Antibody Fv variants against a TetR-family protein

The target was Transcriptional regulator TetR C-terminal Firmicutes type domain-containing protein.

Target sequence: MFSERYVDRMISYHAGIFRSLIAGGEIRDEDPDTLAWMYVSPVITLLSVCDRQPEREAESLEKLDAHVKLFFRTFNIERGEK

Starting heavy and light chains, each numbered sequentially: VH: QVQLQESGPGLVKPSETLSLTCTVSGFSISDYLWHWVRQAPGKGLEWLGVIRSGGGTRYNTPFTSRLTISVDTSKNQFSLKLSSVTAADTAVYYCAREDAGSFDHWGQGTLVTVSS VL: EIVLTQSPDFQSVTPKEKVTITCRASQSIYRYLHWYQQKPDQSPKLLIKHADELESGIPSRFSGSGSGTDFTLTINSLEAEDAATYYCQQTRGVRITFGQGTKLEIK

This is the structural model for those sequences.
Amino acid sequence: MFSERYVDRMISYHAGIFRSLIAGGEIRDEDPDTLAWMYVSPVITLLSVCDRQPEREAESLEKLDAHVKLFFRTFNIERGEK
Amino acid sequence: QVQLQESGPGLVKPSETLSLTCTVSGFSISDYLWHWVRQAPGKGLEWLGVIRSGGGTRYNTPFTSRLTISVDTSKNQFSLKLSSVTAADTAVYYCAREDAGSFDHWGQGTLVTVSS
Amino acid sequence: EIVLTQSPDFQSVTPKEKVTITCRASQSIYRYLHWYQQKPDQSPKLLIKHADELESGIPSRFSGSGSGTDFTLTINSLEAEDAATYYCQQTRGVRITFGQGTKLEIK
């Protein structure tokens, strides 16, 4: 179980990262706070699963990998020659 | 540790281009956001714009037609050019580093006076 | 554009008293609000980040609170060295704005 303060700090940190990526033209210019919530929430859920049921670590890592790949495939700015 | 130092001419004539350079030492410019902020005498802080080391920029709306921010990673520097200056552009100019949303390091500031 | 309005513009304060400065945003900025202190002829110095996180090296008499549109910086026993101008800053989006500043002077 994560405290509200811990979650708030994770969101603020990731929103900062997304602000940087948006400024660099690497991801779509969406609301950084919304991007952070969308990115962090599945991670928190998967960590909670592992904490309660350590035997599910391999499953959680697989889901985390799928989540990260889908997130950036959705929000990356496509470049024609990149 | 990390130090930022603004440099450039302290006097610029009206209608000309104000040009400043921020030299970063003690840290690589490659992975952070880098800002220019100015402060007219007796006034508050005004954000001008930001650059990421890959060259992406965003400018404060009033400056979009006159402001260019650039980066030279080989010299660990980023620069500001503000064209068509008037007396209203007289200010102390600061460079600053952003770390995850807040500006944790600032240069000492340099006064630029726009006068005939 | 997100406008930050500070109150008061100026305050004359007595040492050891509690001082409160407010910052109001024209639209929600969640917790993306930071506080800076600027003494005469000096660069701004980061005090508080993300509304309530005290920056390393800043005295514990400084604290911040708020979220959404209304934020407060508190100095919980003013020292003479705290005479300065204080600015709030928002970083919800890539574009930055600052409040107009609050100047504190010692009575």
């Amino acid at each position: 179980m994560f405290s509200e303060r811990y979650v708030d700090r994770m969101i603020s940190y990731h929103a900062g990262i997304f602000r940087s990526l948006i400024a660099g033209g690497e991801i779509r210019d969406e609301d950084p706070d919304t991007l952070a919530w969308m990115y962090v929430s599945p991670v928190i859920t998967l960590l909670s699963v592992c904490d309660r049921q350590p035997e599910r670590e391999a499953e959680s890592l697989e889901k985390l990998d799928a989540h990260v790949k889908l997130f950036f495939r959705t929000f990356n700015i496509e470049r024609g020659e990149k | 540790q990390v130090q930022l130092q603004e440099s450039g001419p302290g006097l610029v004539k009206p209608s000309e281009t104000l040009s400043l350079t921020c030299t970063v030492s003690g840290f690589s410019i490659s992975d952070y956001l880098w800002h220019w902020v100015r402060q007219a005498p007796g006034k508050g802080l005004e954000w001008l714009g930001v650059i990421r080391s890959g060259g992406g920029t965003r400018y404060n709306t009033p400056f979009t037609s006159r402001l260019t921010i650039s980066v030279d990673t080989s010299k660990n520097q980023f620069s500001l050019k503000l064209s068509s200056v008037t007396a209203a552009d007289t200010a102390v100019y600061y460079c600053a580093r952003e770390d995850a949303g807040s500006f944790d390091h600032w240069g000492q500031g340099t006064l630029v006076t726009v006068s005939s | 554009e997100i406008v930050l309005t500070q109150s008061p513009d100026f305050q004359s304060v007595t040492p050891k008293e509690k001082v409160t400065i407010t910052c109001r945003a024209s639209q929600s900025i969640y917790r993306y609000l930071h506080w800076y202190q600027q003494k005469p002829d000096q660069s701004p110095k980061l005090l508080i980040k993300h509304a309530d996180e005290l920056e390393s090296g800043i005295p514990s008499r400084f604290s911040g609170s708020g979220s959404g549109t209304d934020f407060t910086l508190t100095i919980n026993s003013l020292e003479a060295e705290d005479a300065a101008t204080y600015y709030c800053q928002q970083t919800r989006g890539v574009r930055i704005t600052f409040g107009q500043g609050t100047k504190l002077e010692i009575k």

All structures and binding effects here were model predictions, so experiments might show something different.

1. Heavy E98->G was predicted to make the binder far less potent than the starting design, which served as the reference. In CDR-H3, E98 had formed a salt bridge with target R19. Glycine left that arginine without its acidic partner, and the variant could not be placed reliably on the target, suggesting that the charge pair anchored the complex. The edit was dropped.

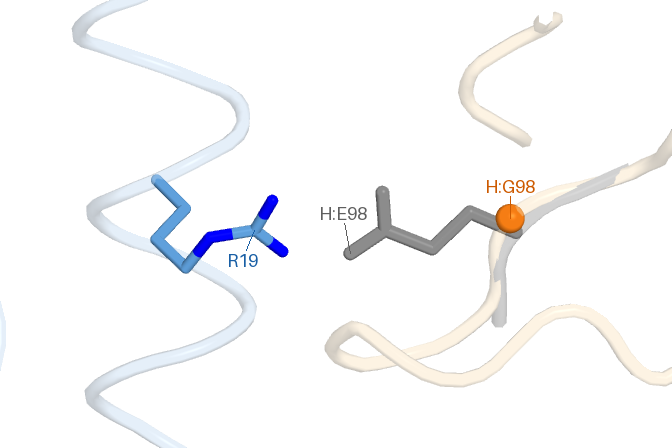
Heavy E98->G laid onto the reference pose, with the old side chain in gray, the new residue in orange and target R19 in blue. Here and below, any dashes link polar atoms that lie close in one sampled model; the text goes by what most predictions agree on, which may be fewer bonds.

2. Calculations indicated that heavy R52->L strongly disfavored complex formation. This CDR-H2 arginine had hydrogen-bonded to target S20, rested against S20 and G24, and paired with E26. Leucine could supply neither the charge nor the side-chain hydrogen bond, which probably explained why no dependable binding mode emerged. R52 stayed.

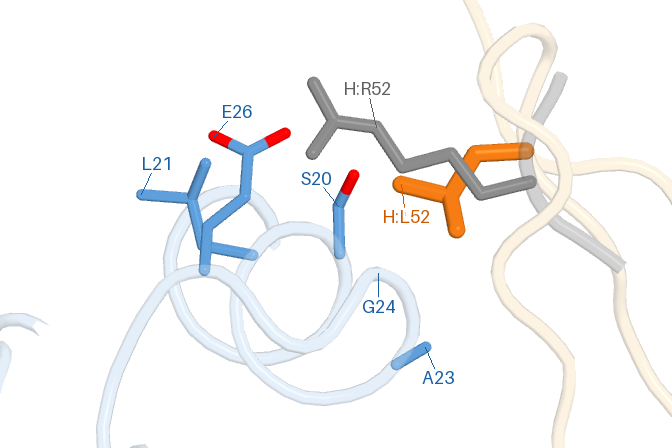
Heavy R52->L with target S20, L21, A23, G24 and E26.

3. Heavy G54->N yielded a binder modelled to grip the target more firmly than the reference. The CDR-H2 glycine had made no lasting contact, whereas asparagine lay against target G24 and hydrogen-bonded to its backbone. An amide seemed well suited to a spot where the target offered only main-chain atoms. This variant became the reference.

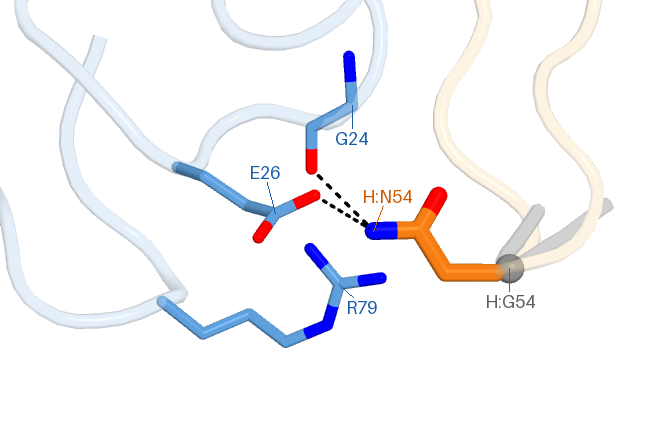
Heavy G54->N with target G24, E26 and R79.

4. Light Y32->F was expected to weaken the complex greatly. The CDR-L1 ring still sat against target S12, A15 and D33, but removing the hydroxyl removed its hydrogen bond to D33. Elsewhere, light V94 lost its packing against target R19, while heavy R52 gained a bond to the backbone of target S20. Leaving D33 beside a ring with no donor was the likely cost, and Y32 was kept.

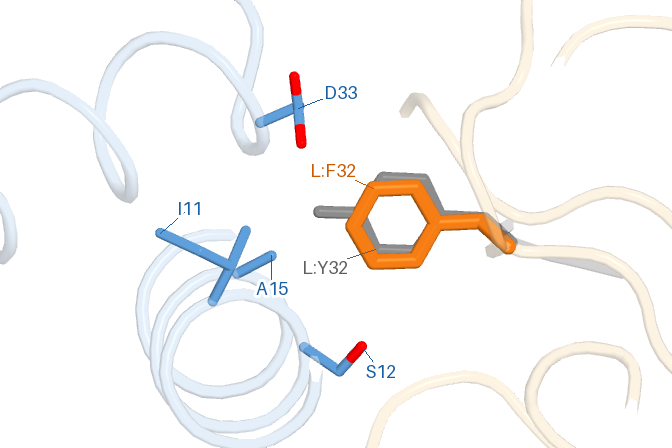
Light Y32->F with target I11, S12, A15 and D33.

5. The edit in this round was heavy N54->L, and the computed outcome was a decline in binding. Asparagine's packing and backbone hydrogen bond at target G24 both disappeared, and leucine found no stable partner. As the two side chains were similar in size, polarity appeared to matter more than bulk. The reference retained N54.

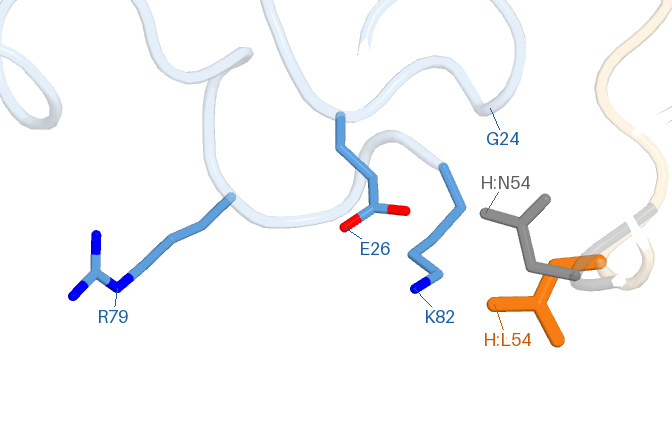
Heavy N54->L with target G24, E26, R79 and K82.

6. Following light Y32->W, the target was predicted to be bound about as well as by the reference. Tryptophan preserved the packing against target S12, A15 and D33 and the hydrogen bond to D33, supporting the idea that the position needed an aromatic donor. Heavy L33 gained contact with target R19 and heavy T57 a backbone bond with target A23, while light H50 lost contact with target S12. The edit was not carried forward.

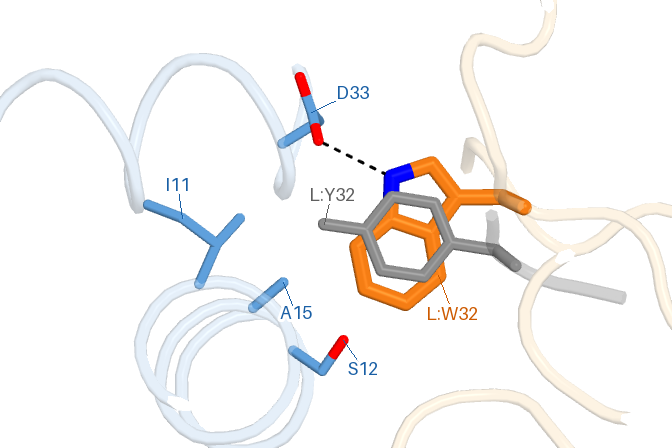
Light Y32->W with target I11, S12, A15 and D33.

7. Heavy R52->Y rendered the modelled binder far less potent than the reference. Tyrosine still touched target G24 but gave up the contacts with S20 and the salt bridge to E26, and light G93 lost its bond to target R19. New links from heavy E98 to target S20 and from light D52 to target R9 apparently could not offset the missing positive charge. The reference was unchanged.

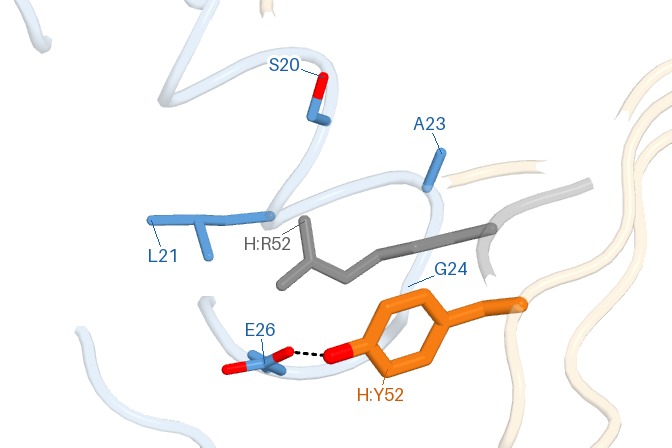
Heavy R52->Y with target S20, L21, A23, G24 and E26.

8. Calculations indicated that heavy R52->K favored complex formation. Lysine kept the salt bridge to target E26, the hydrogen bond to S20 and the packing against S20 and G24, and it added a bond to the S20 backbone. Its compact ammonium group may have fitted among these oxygens better than the broad guanidinium. The variant, carrying heavy K52 and N54, became the reference.

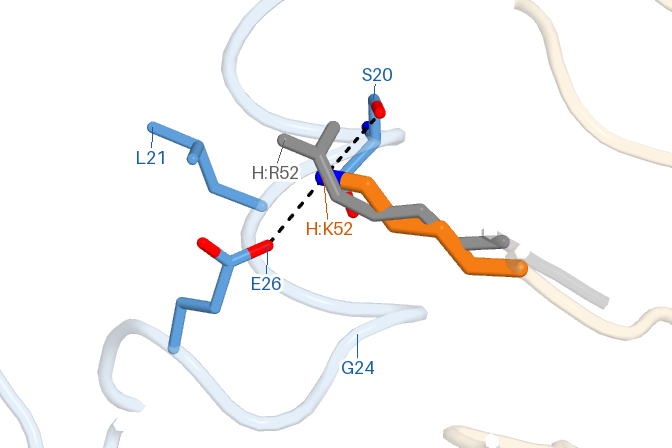
Heavy R52->K with target S20, L21, G24 and E26.

9. Heavy K52->G gave a binder predicted to hold the target much less firmly. All of lysine's contacts with target S20, G24 and E26 vanished, and a new contact between heavy A100 and target Y13 did not compensate. As with leucine and tyrosine, the result pointed to a need for a long, positive side chain. K52 remained.

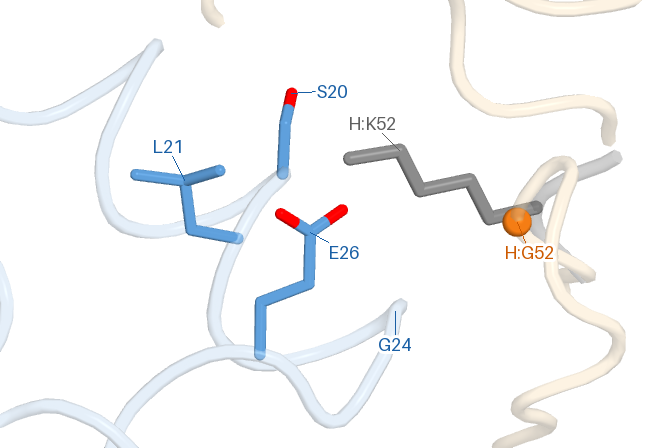
Heavy K52->G with target S20, L21, G24 and E26.

10. Light V94->I was expected to leave the strength of the complex essentially unchanged. In CDR-L3, valine had leaned against target R19 and I22, while isoleucine met R19 and A23. Light T91 also stopped packing against target R19. The extra carbon seemed to redistribute contact without adding to it, and V94 was retained.

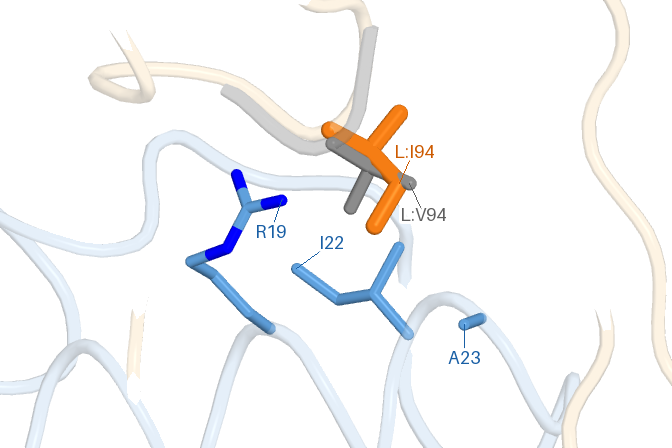
Light V94->I with target R19, I22 and A23.

11. This round made the edit heavy N54->S, and predicted binding declined. Serine only grazed target G24 and lacked asparagine's hydrogen bond to its backbone. Although polar, it was probably too short, so the position appeared to require reach as well as a donor. The edit was dropped.

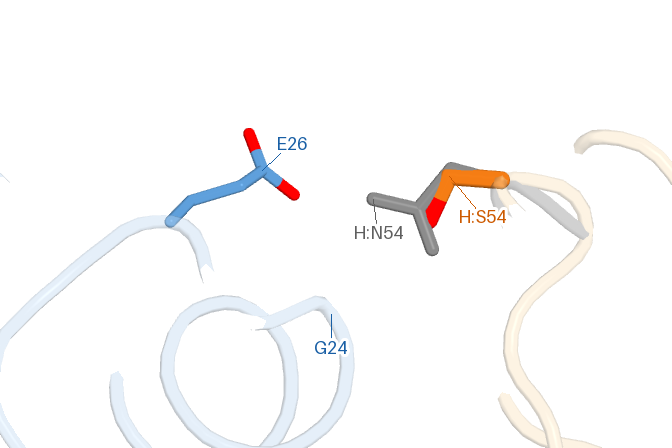
Heavy N54->S with target G24 and E26.

12. After heavy L33->V, the target was computed to be bound far worse than by the reference. The CDR-H1 leucine had covered target S20 and A23, but valine reached only S20. Heavy K52 also lost its bond to the target S20 backbone, so the shorter, beta-branched side chain may have disturbed the neighboring polar contacts. L33 stayed.

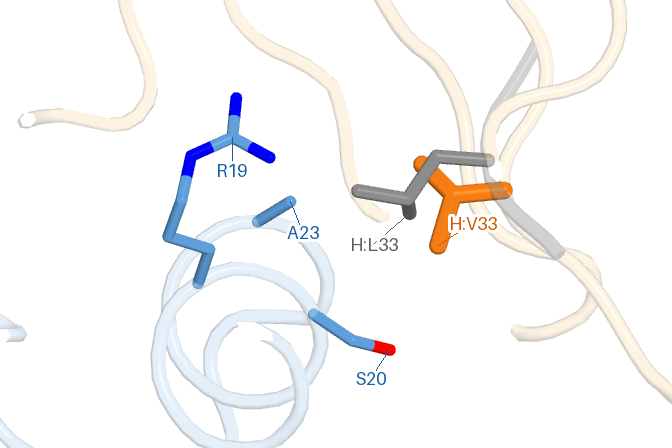
Heavy L33->V with target R19, S20 and A23.

13. Heavy E98->N was predicted to leave the binder much less potent. The shorter, neutral amide could not reproduce the salt bridge with target R19, and no trustworthy arrangement of the complex was obtained. Together with round 1, this suggested that polarity alone could not replace glutamate's charge and length. E98 was kept.

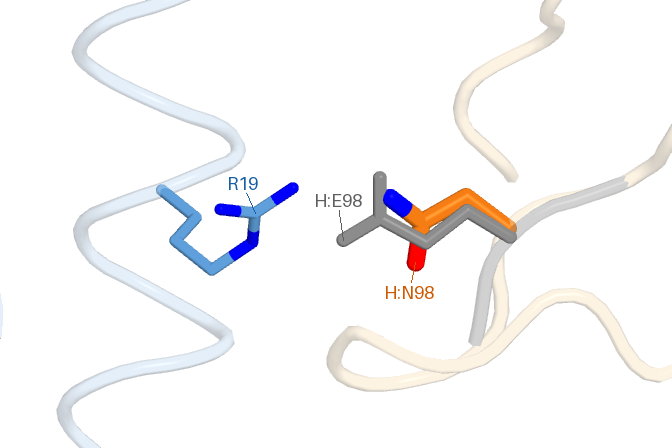
Heavy E98->N laid onto the reference pose, with target R19.

14. In the calculations, light T91->D strongly disfavored complex formation. This CDR-L3 threonine had packed against target R19 and bonded to it through its own backbone. Aspartate kept both interactions and added a salt bridge, while light R31 lost its packing against target D8. These contacts did not readily explain so large a decline, and T91 remained.

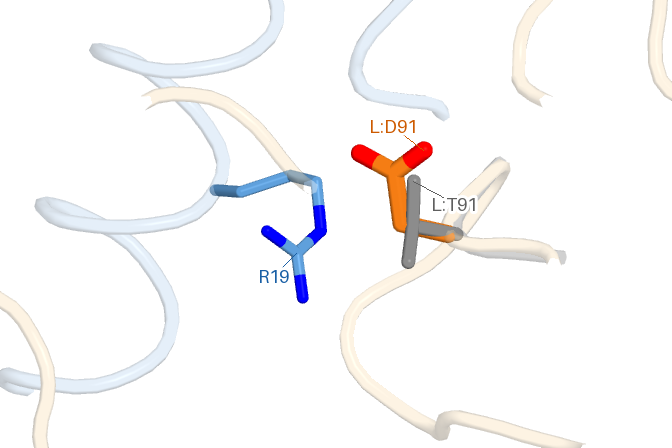
Light T91->D with target R19.

15. Heavy A100->L produced a binder expected to grip the target more firmly than the reference. The CDR-H3 alanine had merely brushed target G16, whereas leucine spread across Y13, G16 and I17. Lacking a side chain, G16 probably left a hollow between its hydrophobic neighbors on the helix, which leucine could fill. This variant became the reference.

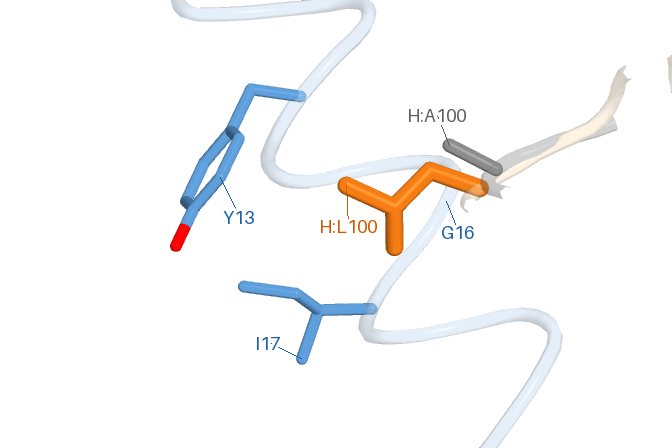
Heavy A100->L with target Y13, G16 and I17.

16. Following light T91->E, the target was predicted to be bound far worse. Like aspartate, glutamate kept threonine's contacts with target R19 and added a salt bridge. Packing was lost between heavy L100 and target I17 and between light V94 and target R19. With heavy E98 already paired to that arginine, either acid may have cost more in desolvation and repulsion than it returned. The edit was dropped.

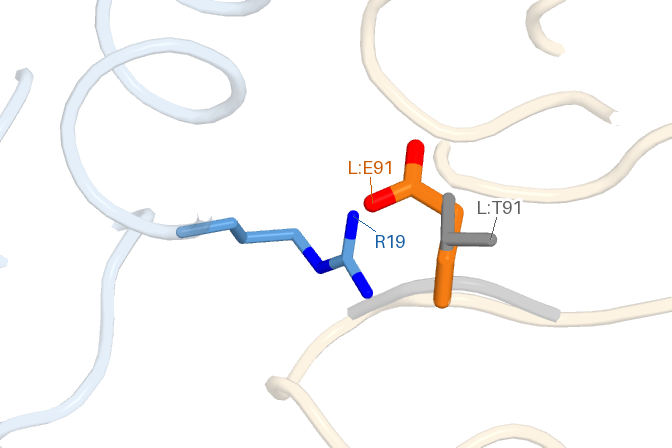
Light T91->E with target R19.

17. The edit here was heavy G101->R, and the computed outcome was a steep decline. The CDR-H3 glycine had only skimmed target R19, while arginine contacted target A15 and brought a like charge close to R19. Heavy L100 came away from target Y13 and G16, and heavy K52 lost its packing against target S20. Repulsion and crowding probably outweighed new links from heavy T57 to target A23 and from light R95 to target D29. G101 stayed.

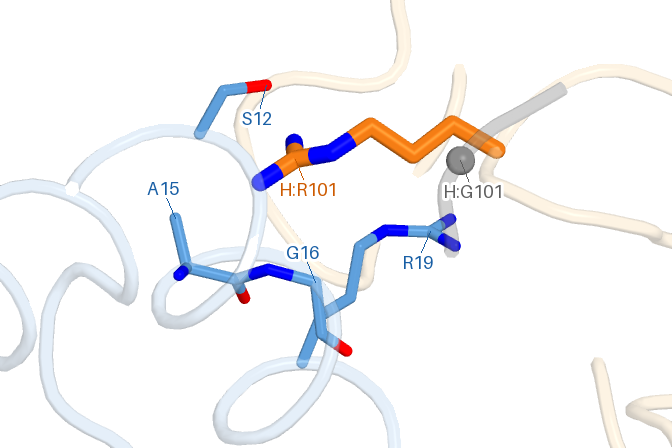
Heavy G101->R with target S12, A15, G16 and R19.

18. Light R92->G was predicted to render the binder less potent than the reference. The CDR-L3 arginine's salt bridge with target D31 gave way to glancing contact with D31, P32 and D33. Light Y30 shifted from target D33 to D8, I11 and W37, and target R5 lost both its bridge to light D52 and its unfavorable proximity to light R31. The missing charge pairs were a plausible cause, and R92 was retained.

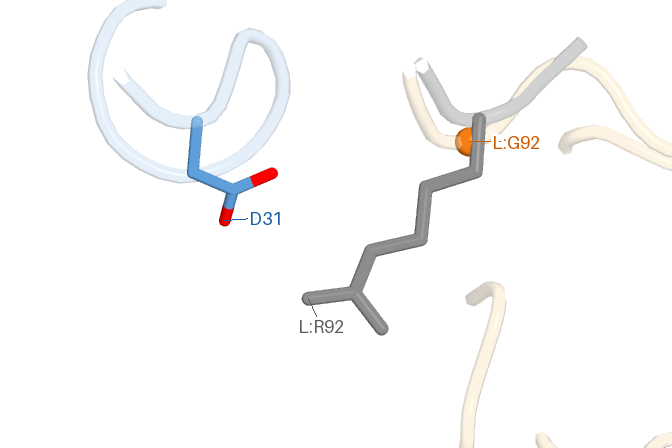
Light R92->G with target D31.

The best design was the reference set in round 15, carrying heavy R52->K + G54->N + A100->L. It was predicted to bind far better than the start, with a confidently modelled interface.

Final sequences: VH: QVQLQESGPGLVKPSETLSLTCTVSGFSISDYLWHWVRQAPGKGLEWLGVIKSNGGTRYNTPFTSRLTISVDTSKNQFSLKLSSVTAADTAVYYCAREDLGSFDHWGQGTLVTVSS VL: EIVLTQSPDFQSVTPKEKVTITCRASQSIYRYLHWYQQKPDQSPKLLIKHADELESGIPSRFSGSGSGTDFTLTINSLEAEDAATYYCQQTRGVRITFGQGTKLEIK

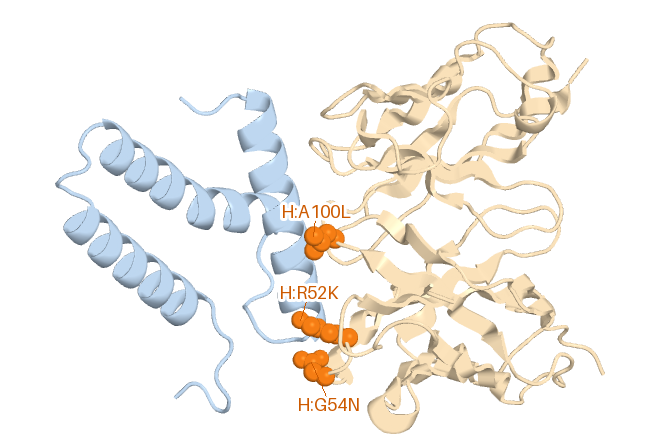
The whole final complex, with the target in pale blue, the binder in pale orange and the side chains that differ from the start as orange spheres.

Overall, the predictions favored a binder that held target R19 with a single acid, heavy E98, supported by backbone hydrogen bonds from light T91, G93 and V94. In CDR-H2, they favored a positive side chain at heavy 52 for target S20 and E26, lysine ahead of arginine, and asparagine at heavy 54 to reach the target G24 backbone. Leucines at heavy 33 and 100 covered the target helix better than the smaller residues tried. Light 32 called for an aromatic donor to target D33, either tyrosine or tryptophan, and light R92 supplied a partner for target D31, while light 94 accepted valine or isoleucine. The predictions argued against removing the charges at heavy 52, heavy 98 or light 92, placing a bulky cation at heavy 101, or adding an acid at light 91, even though it formed another salt bridge.